Side-chain substitutions in a minibinder against an XRE family regulator

The target was a DNA-binding XRE family transcriptional regulator from Bacillaceae: MKELNNINEKLRYLRESNGLKSKFVAKKIGVSPGTYSEFETGKRNPRIEHLIVLRDLYNISLDDLFFNDIIAKRDLKQKECIS

The starting design was a minibinder of 64 residues: PPPESARYSRAELVYAIRSLVALPPSRDVARALKRLIRIVRDVASVSPREKRRLRRRYREVAAQ

The two are predicted to dock like this:
């Protein structure tokens, strides 16, 4: 089980769990697909204007984005549903 | 159990500080600022100046 403590890994999880393409999210926050890819890999971090849009896109709190372990909660629900 | 601060690198904490202090006021921002204050309270690698900046910003946002 992977705990996602950093924002970069959380962004990838949130996008994939919502069935979104990288290009779509990149357009929503106003960056190139390459720049968005760098946000997900940790080569770059989102800026303030990106964080506001991402929070609203996924309807989550800043606590969820920065501090809470989102993957652990969703991983438990997914296993329950799949088994 | 290990302290919550052990879950984060210095770089991650600094990024959170700089991001949260710059965000527009809201309840969501206030809550996140308050939690970050608790996380960094005893973290030596985060400077006293950064801790003061965080607390000052929290007071500003909470007064909104």
């Amino acid at each position: 089980m992977k705990e996602l403590n950093n924002i970069n890994e959380k962004l990838r999880y949130l996008r994939e769990s919502n069935g979104l393409k990288s290009k779509f999210v990149a357009k929503k926050i106003g960056v190139s697909p390459g720049t968005y890819s760098e946000f997900e890999t940790g080569k770059r971090n989102p800026r303030i204007e990106h964080l506001i849009v991402l929070r609203d896109l996924y309807n989550i709190s800043l606590d969820d984005l920065f501090f809470n372990d989102i993957i652990a909660k969703r991983d438990l629900k997914q296993k329950e549903c799949i088994s | 159990p290990p302290p919550e601060s052990a879950r984060y690198s210095r770089a991650e904490l600094v990024y959170a500080i700089r991001s949260l202090v710059a965000l527009p006021p809201s309840r969501d921002v206030a809550r996140a600022l308050k939690r970050l204050i608790r996380i960094v309270r005893d973290v030596a690698s985060v400077s006293p100046r950064e801790k003061r900046r965080l607390r000052r910003r929290y007071r500003e946002v909470a007064a909104q």

The site on the target was a hydrophobic surface running from I48 and I52 through L62 to F66 and F67, with polar residues such as N5, R55, D63 and N68 around it. The binder met it with two helices and neighboring loops. All structures and binding outcomes here were computed, and none was measured in an experiment. Each mutant was made from the working design, the best so far, and compared with it.

We begin in the binder's second helix with V29I, at a valine that touched target L62. This was predicted to impair binding. Isoleucine still reached L62, but binder P24 lost target I52, so the added bulk may have nudged the nearby loop away.

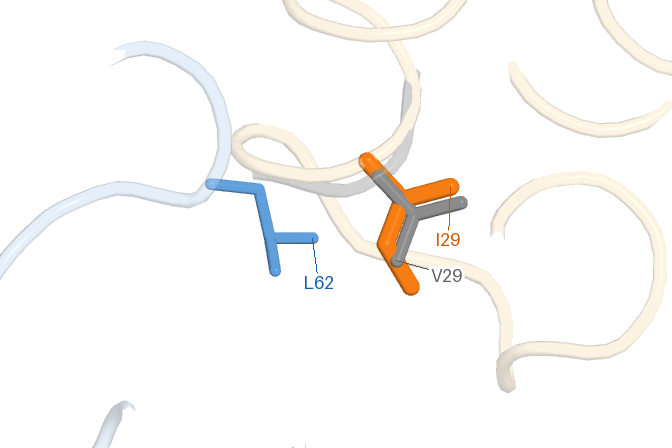
V29I beside target L62, with the old side chain gray, the new one orange and the target blue. Each close-up shows one of several predicted models, with close polar atoms joined by dashes; the text goes by what most predictions agree on, which may be fewer bonds.

Next door, D28L replaced an aspartate that formed a salt bridge with target R55, touched S61 and L62, and hydrogen-bonded to the L62 backbone. Predicted binding was severely impaired. Leucine found no stable partner, and binder L20, A22 and P24 lost contacts too. The carboxylate probably served as an anchor, through polar bonds that leucine cannot make.

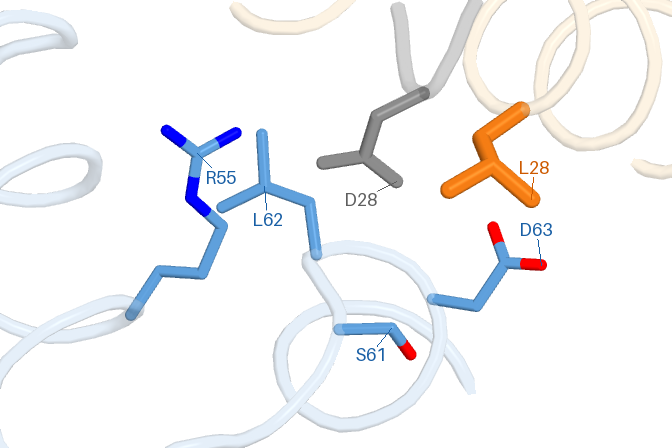
D28L with target R55, S61, L62 and D63.

D28Q+R35Q changed that aspartate along with binder R35, which lay against target F67 and hydrogen-bonded to N68. The pair was predicted to impair binding greatly, and the binder could not be placed reliably. Neutral amides may be poor stand-ins for these charges, though the two effects could not be separated.

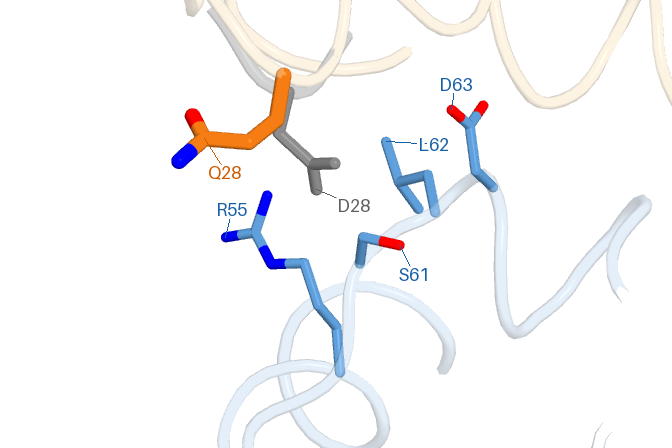
D28Q overlaid on the earlier pose, with target R55, S61, L62 and D63.

In the first helix, Y15N replaced a tyrosine that touched target I7, N45 and F66 and hydrogen-bonded to the P46 backbone. The prediction was a large impairment of binding, with no trustworthy arrangement of the complex. Asparagine can form hydrogen bonds, but presumably lacked the ring's reach and surface.

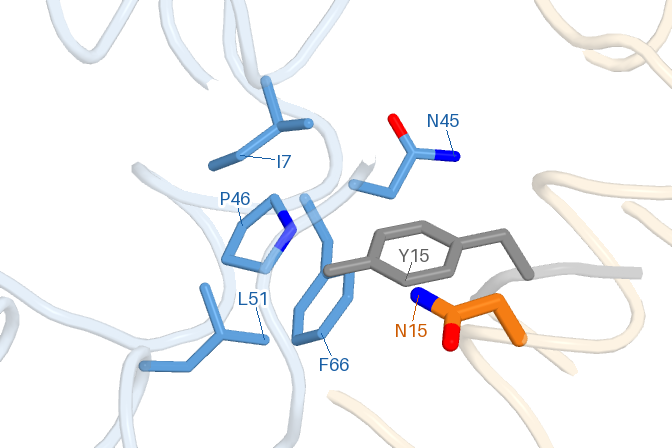
Y15N among target I7, N45, P46, L51 and F66.

L20E+A22N+D28N+R31W spanned both helices. Besides changing D28 again, it altered L20, against target F66 and F67, A22, against I48, and R31, which only grazed D63. Binding was predicted to suffer badly, and the binder's position became uncertain. A charge beside the phenylalanines and the loss of the aspartate were both plausible causes.

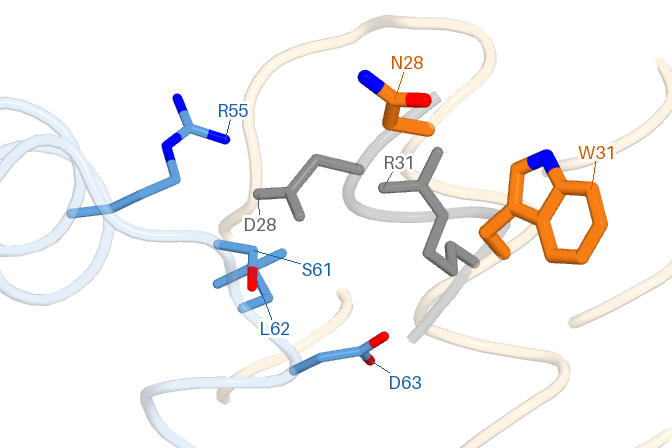
D28N and R31W overlaid on the earlier pose, with target R55, S61, L62 and D63.

A22F+R31E revisited the binder positions facing target I48 and D63, and was predicted to impair binding. Phenylalanine still met I48 and glutamate hardly reached D63, while binder P24 lost target I52. Either crowding by the ring or an acid near D63 could have contributed.

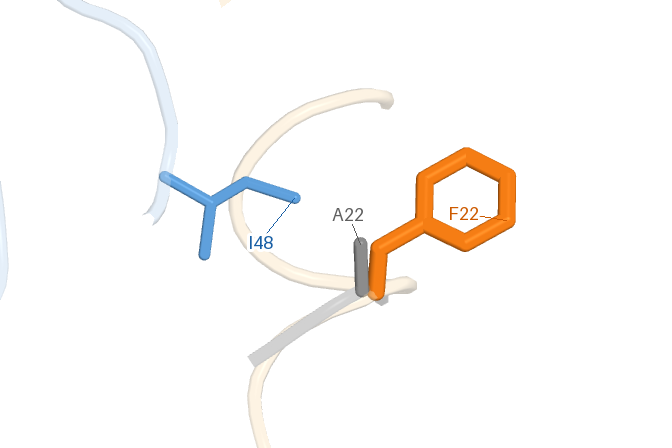
A22F beside target I48.

Still on the starting design, S19T+A22L changed first-helix residues that touched target F66 and I48, respectively. This mutant was predicted to improve binding and became the working design. Both positions kept their partners, although binder P24 drew back from target I52 and binder D28 from target S61. Extra nonpolar surface may have helped, but neither substitution could be credited alone.

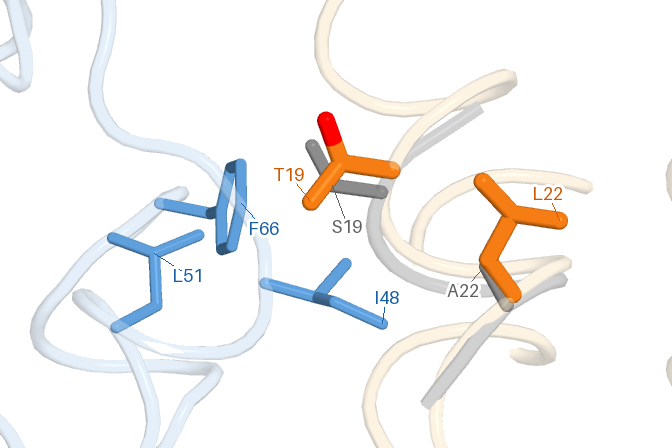
S19T+A22L with target I48, L51 and F66.

Y15T then replaced the tyrosine spanning target I7, N45, P46 and F66. It was predicted to impair binding severely, leaving no dependable placement. Threonine was probably too short to bridge those residues.

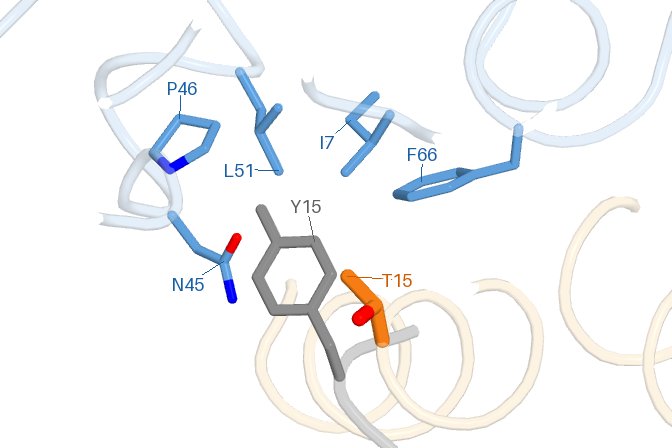
Y15T among target I7, N45, P46, L51 and F66.

Y15L exchanged the same tyrosine for an aliphatic side chain. Here too, predicted binding was greatly impaired. Leucine retained target N45 and F66 but lost I7 and the bond to P46, and binder R7, L20 and L22 also lost contacts. Hydrophobicity alone apparently could not replace a long aromatic side chain tipped with a hydroxyl.

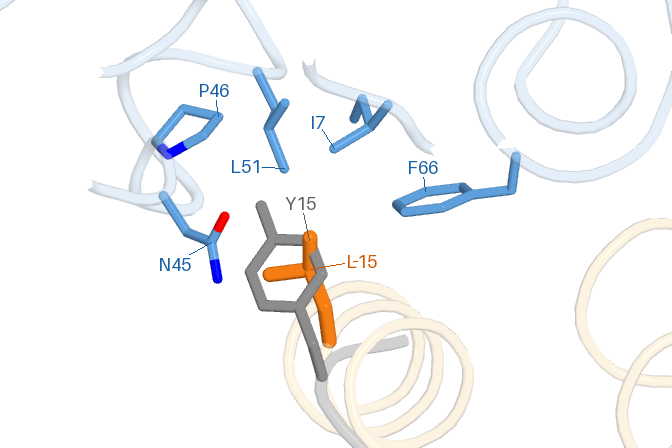
Y15L among target I7, N45, P46, L51 and F66.

A16L enlarged a first-helix alanine that rested against target F66. The substitution was predicted to impair binding. Leucine kept that contact, but binder Y15 lost it, Y8 lost its hydrogen bond to the target F67 backbone, and R7 shifted from target N5 toward N68. The larger side chain seemed to displace its neighbors.

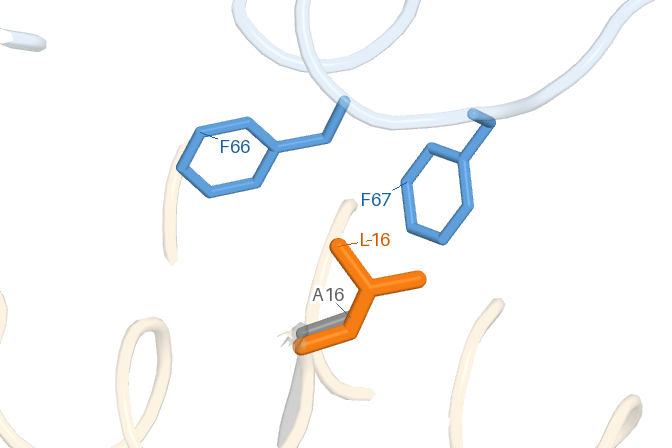
A16L with target F66 and F67.

R35L removed the arginine that touched target F67 and bonded to N68. A large impairment of binding was predicted. Leucine preserved the F67 contact without the hydrogen bond, binder V29 lost target L62, and binder D28 came close to the like-charged target D63. The arginine may therefore have both supplied a polar bond and tempered repulsion between those acids.

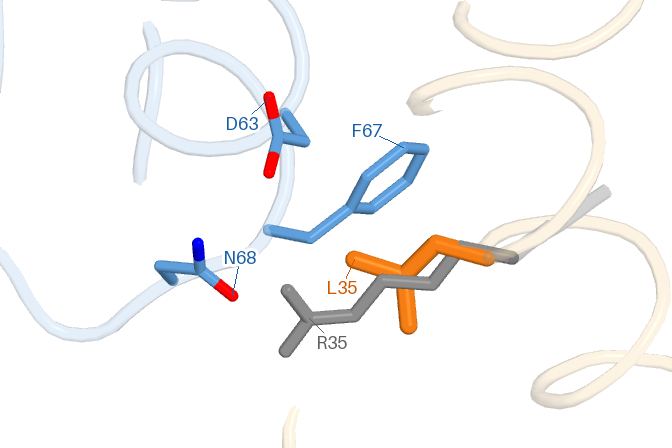
R35L with target D63, F67 and N68.

E12S+T19H+D28S+R35F combined changes at E12, which brushed target N6, and T19, against F66, with changes to the partners of target R55 and N68. It was predicted to impair binding heavily, and no reliable complex emerged. Losing D28 and R35 might have sufficed, given the single substitutions at those positions.

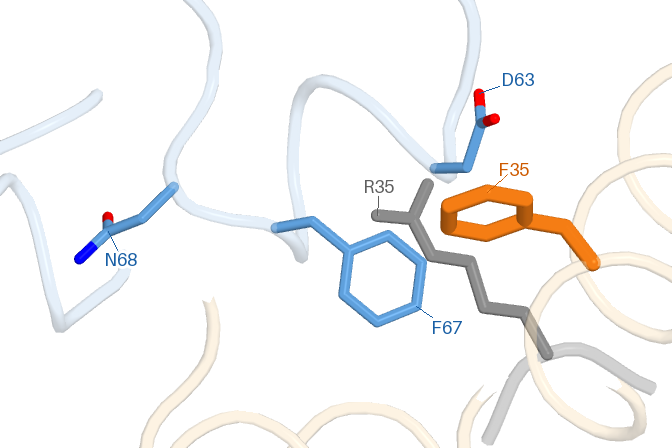
R35F with target D63, F67 and N68.

P24V+R35M altered the loop proline, now only skimming target I52, and the arginine beside F67 and N68. Predicted binding fell sharply, and the docking was unresolved. Methionine is long but lacks arginine's charge and hydrogen-bond donors; removing proline may also have loosened the loop.

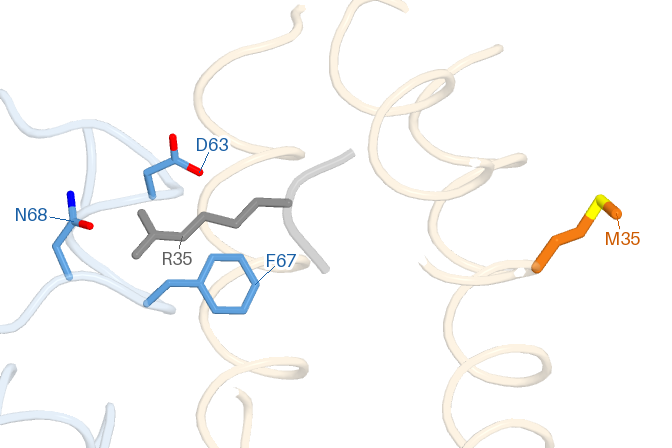
R35M overlaid on the earlier pose, with target D63, F67 and N68.

Y8M+Y15N+T19E+I39W changed the residues around the target's phenylalanines: Y8 touched N5 and F67, Y15 and T19 met F66, and I39 met F67. This combination was predicted to impair binding greatly and gave no credible placement. Y15N had already done that alone, so little could be learned about the others.

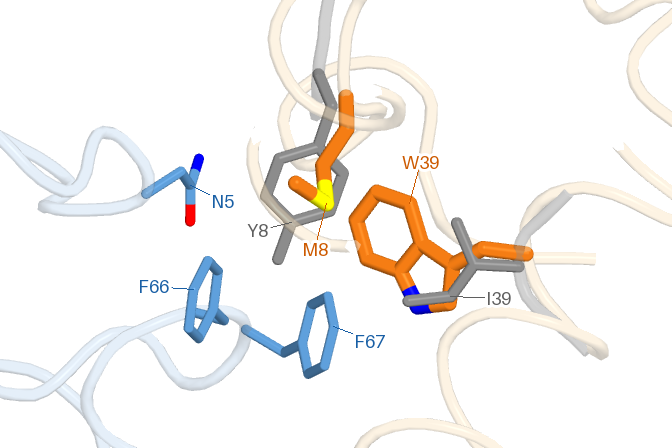
Y8M and I39W overlaid on the earlier pose, with target N5, F66 and F67.

Next came E12Q+L22A+L23F+L36A. Binder E12 had lightly touched target N6, L22 had met I48, the loop residue L23 had sat among I48, I52 and L62, and L36 had met F67. Together the substitutions were predicted to improve binding, and all were carried into the working design.

F23 kept the leucine's partners and added target L51, while Q12 hydrogen-bonded to the target N5 backbone. A22 scarcely reached I48, and A36 still touched F67. Elsewhere, binder A16, D28 and R35 gained contacts with target F67, S61 and D63, respectively. Fuller packing by the ring and the new hydrogen bond were plausible reasons, though neither was isolated.

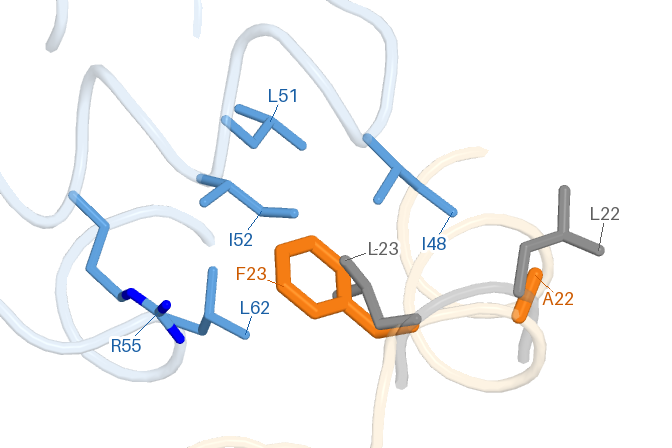
L23F and L22A with target I48, L51, I52, R55 and L62.

Y8F removed the hydroxyl from a loop tyrosine that touched target N5 and F67 and hydrogen-bonded to the F67 backbone. Binding was predicted to improve, making this the working design. Phenylalanine stayed against F67 while giving up the hydrogen bond and the N5 contact. The contacts did not explain the gain; perhaps the hydroxyl cost more to take out of water than its bond repaid.

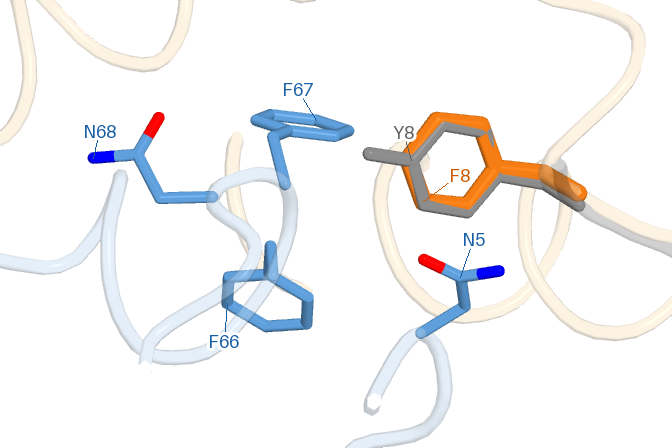
Y8F with target N5, F66, F67 and N68.

F8L+Y15A+A22K+A32L changed that ring against target F67, the tyrosine bonded to P46, and the alanines near I48 and against L62. It was predicted to impair binding severely. The binder shifted: L8 touched target F67, N68 and D69, A15 touched only N6, K22 had no lasting partner, and L32 met L62 and F66. Binder R7 lost its hydrogen bonds to target N5 and F67. Removing Y15 was a likely contributor, and the new contacts evidently did not compensate.

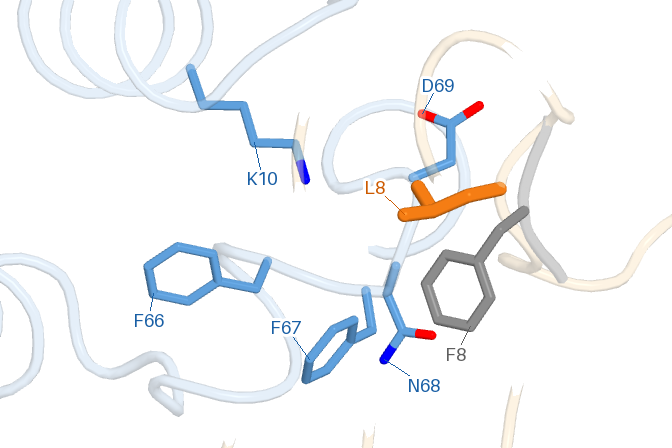
F8L with target K10, F66, F67, N68 and D69, the old binder overlaid on the new pose.

A16M lengthened the alanine that now touched both target F66 and F67. The prediction was impaired binding. Methionine kept both partners, but binder R7 and Q12 lost contacts around target N5 and N6. As with leucine, extra bulk here seemed to disturb the neighboring interface.

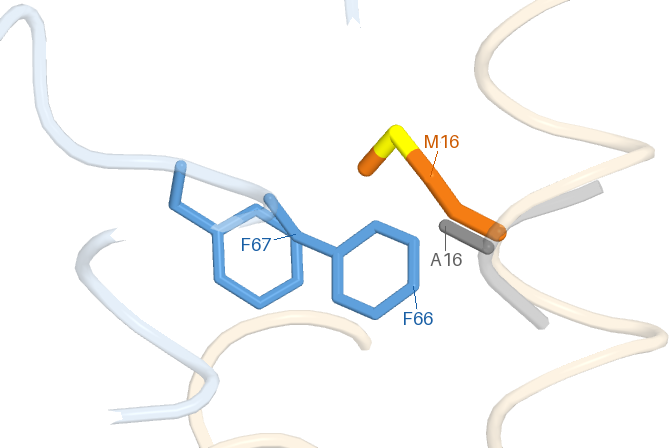
A16M with target F66 and F67.

T19P put proline in place of the first-helix threonine against target F66. Predicted binding was essentially unchanged, and threonine stayed. Proline touched target L51 as well as F66, and binder A22 and F23 gained contacts with target I48 and R55. However, binder R7 lost contacts with target N5, and A16 with F67, so gains and losses may have cancelled.

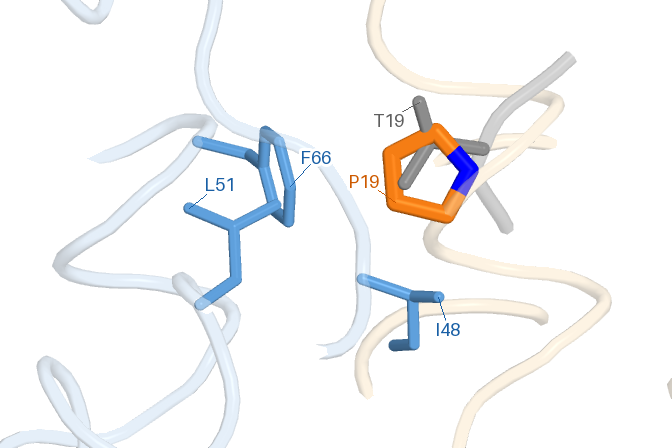
T19P with target I48, L51 and F66.

The best design overall was thus the one reached with Y8F. It differed from the start by Y8F+E12Q+S19T+L23F+L36A, position 22 having returned to alanine. Its binding was predicted to be much improved over the start, and its interface was modelled with confidence.

Its sequence was: PPPESARFSRAQLVYAIRTLVAFPPSRDVARALKRAIRIVRDVASVSPREKRRLRRRYREVAAQ

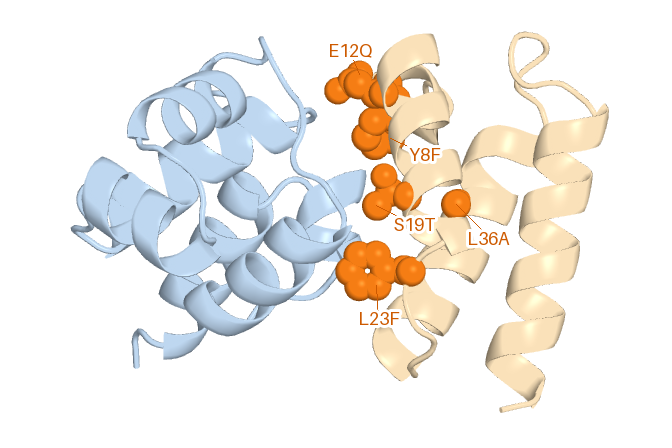
The whole final complex, with the target pale blue, the binder pale orange and side chains that differ from the start as orange spheres.

So what did this target want from a binder? The predictions favored hydrophobic coverage held in place by specific polar bonds. The clearest requirements were tyrosine at binder position 15, reaching the target P46 backbone; aspartate at 28, pairing with target R55 and the L62 backbone; and arginine at 35, meeting target D63, F67 and N68. They also favored phenylalanine at 8 against target F67 and a small alanine at 16 against F66 and F67. Phenylalanine at 23, among target I48, L51, I52 and L62, was favored only as part of a combination, as were glutamine at 12, threonine at 19 and alanine at 36. Binder L20, V29 and I39 added nonpolar cover over target L62, F66 and F67.

The predictions argued against shortening the binder's Y15, removing the charge from D28 or R35, and adding bulk at A16 or V29, where larger side chains kept their own contacts while their neighbors lost theirs.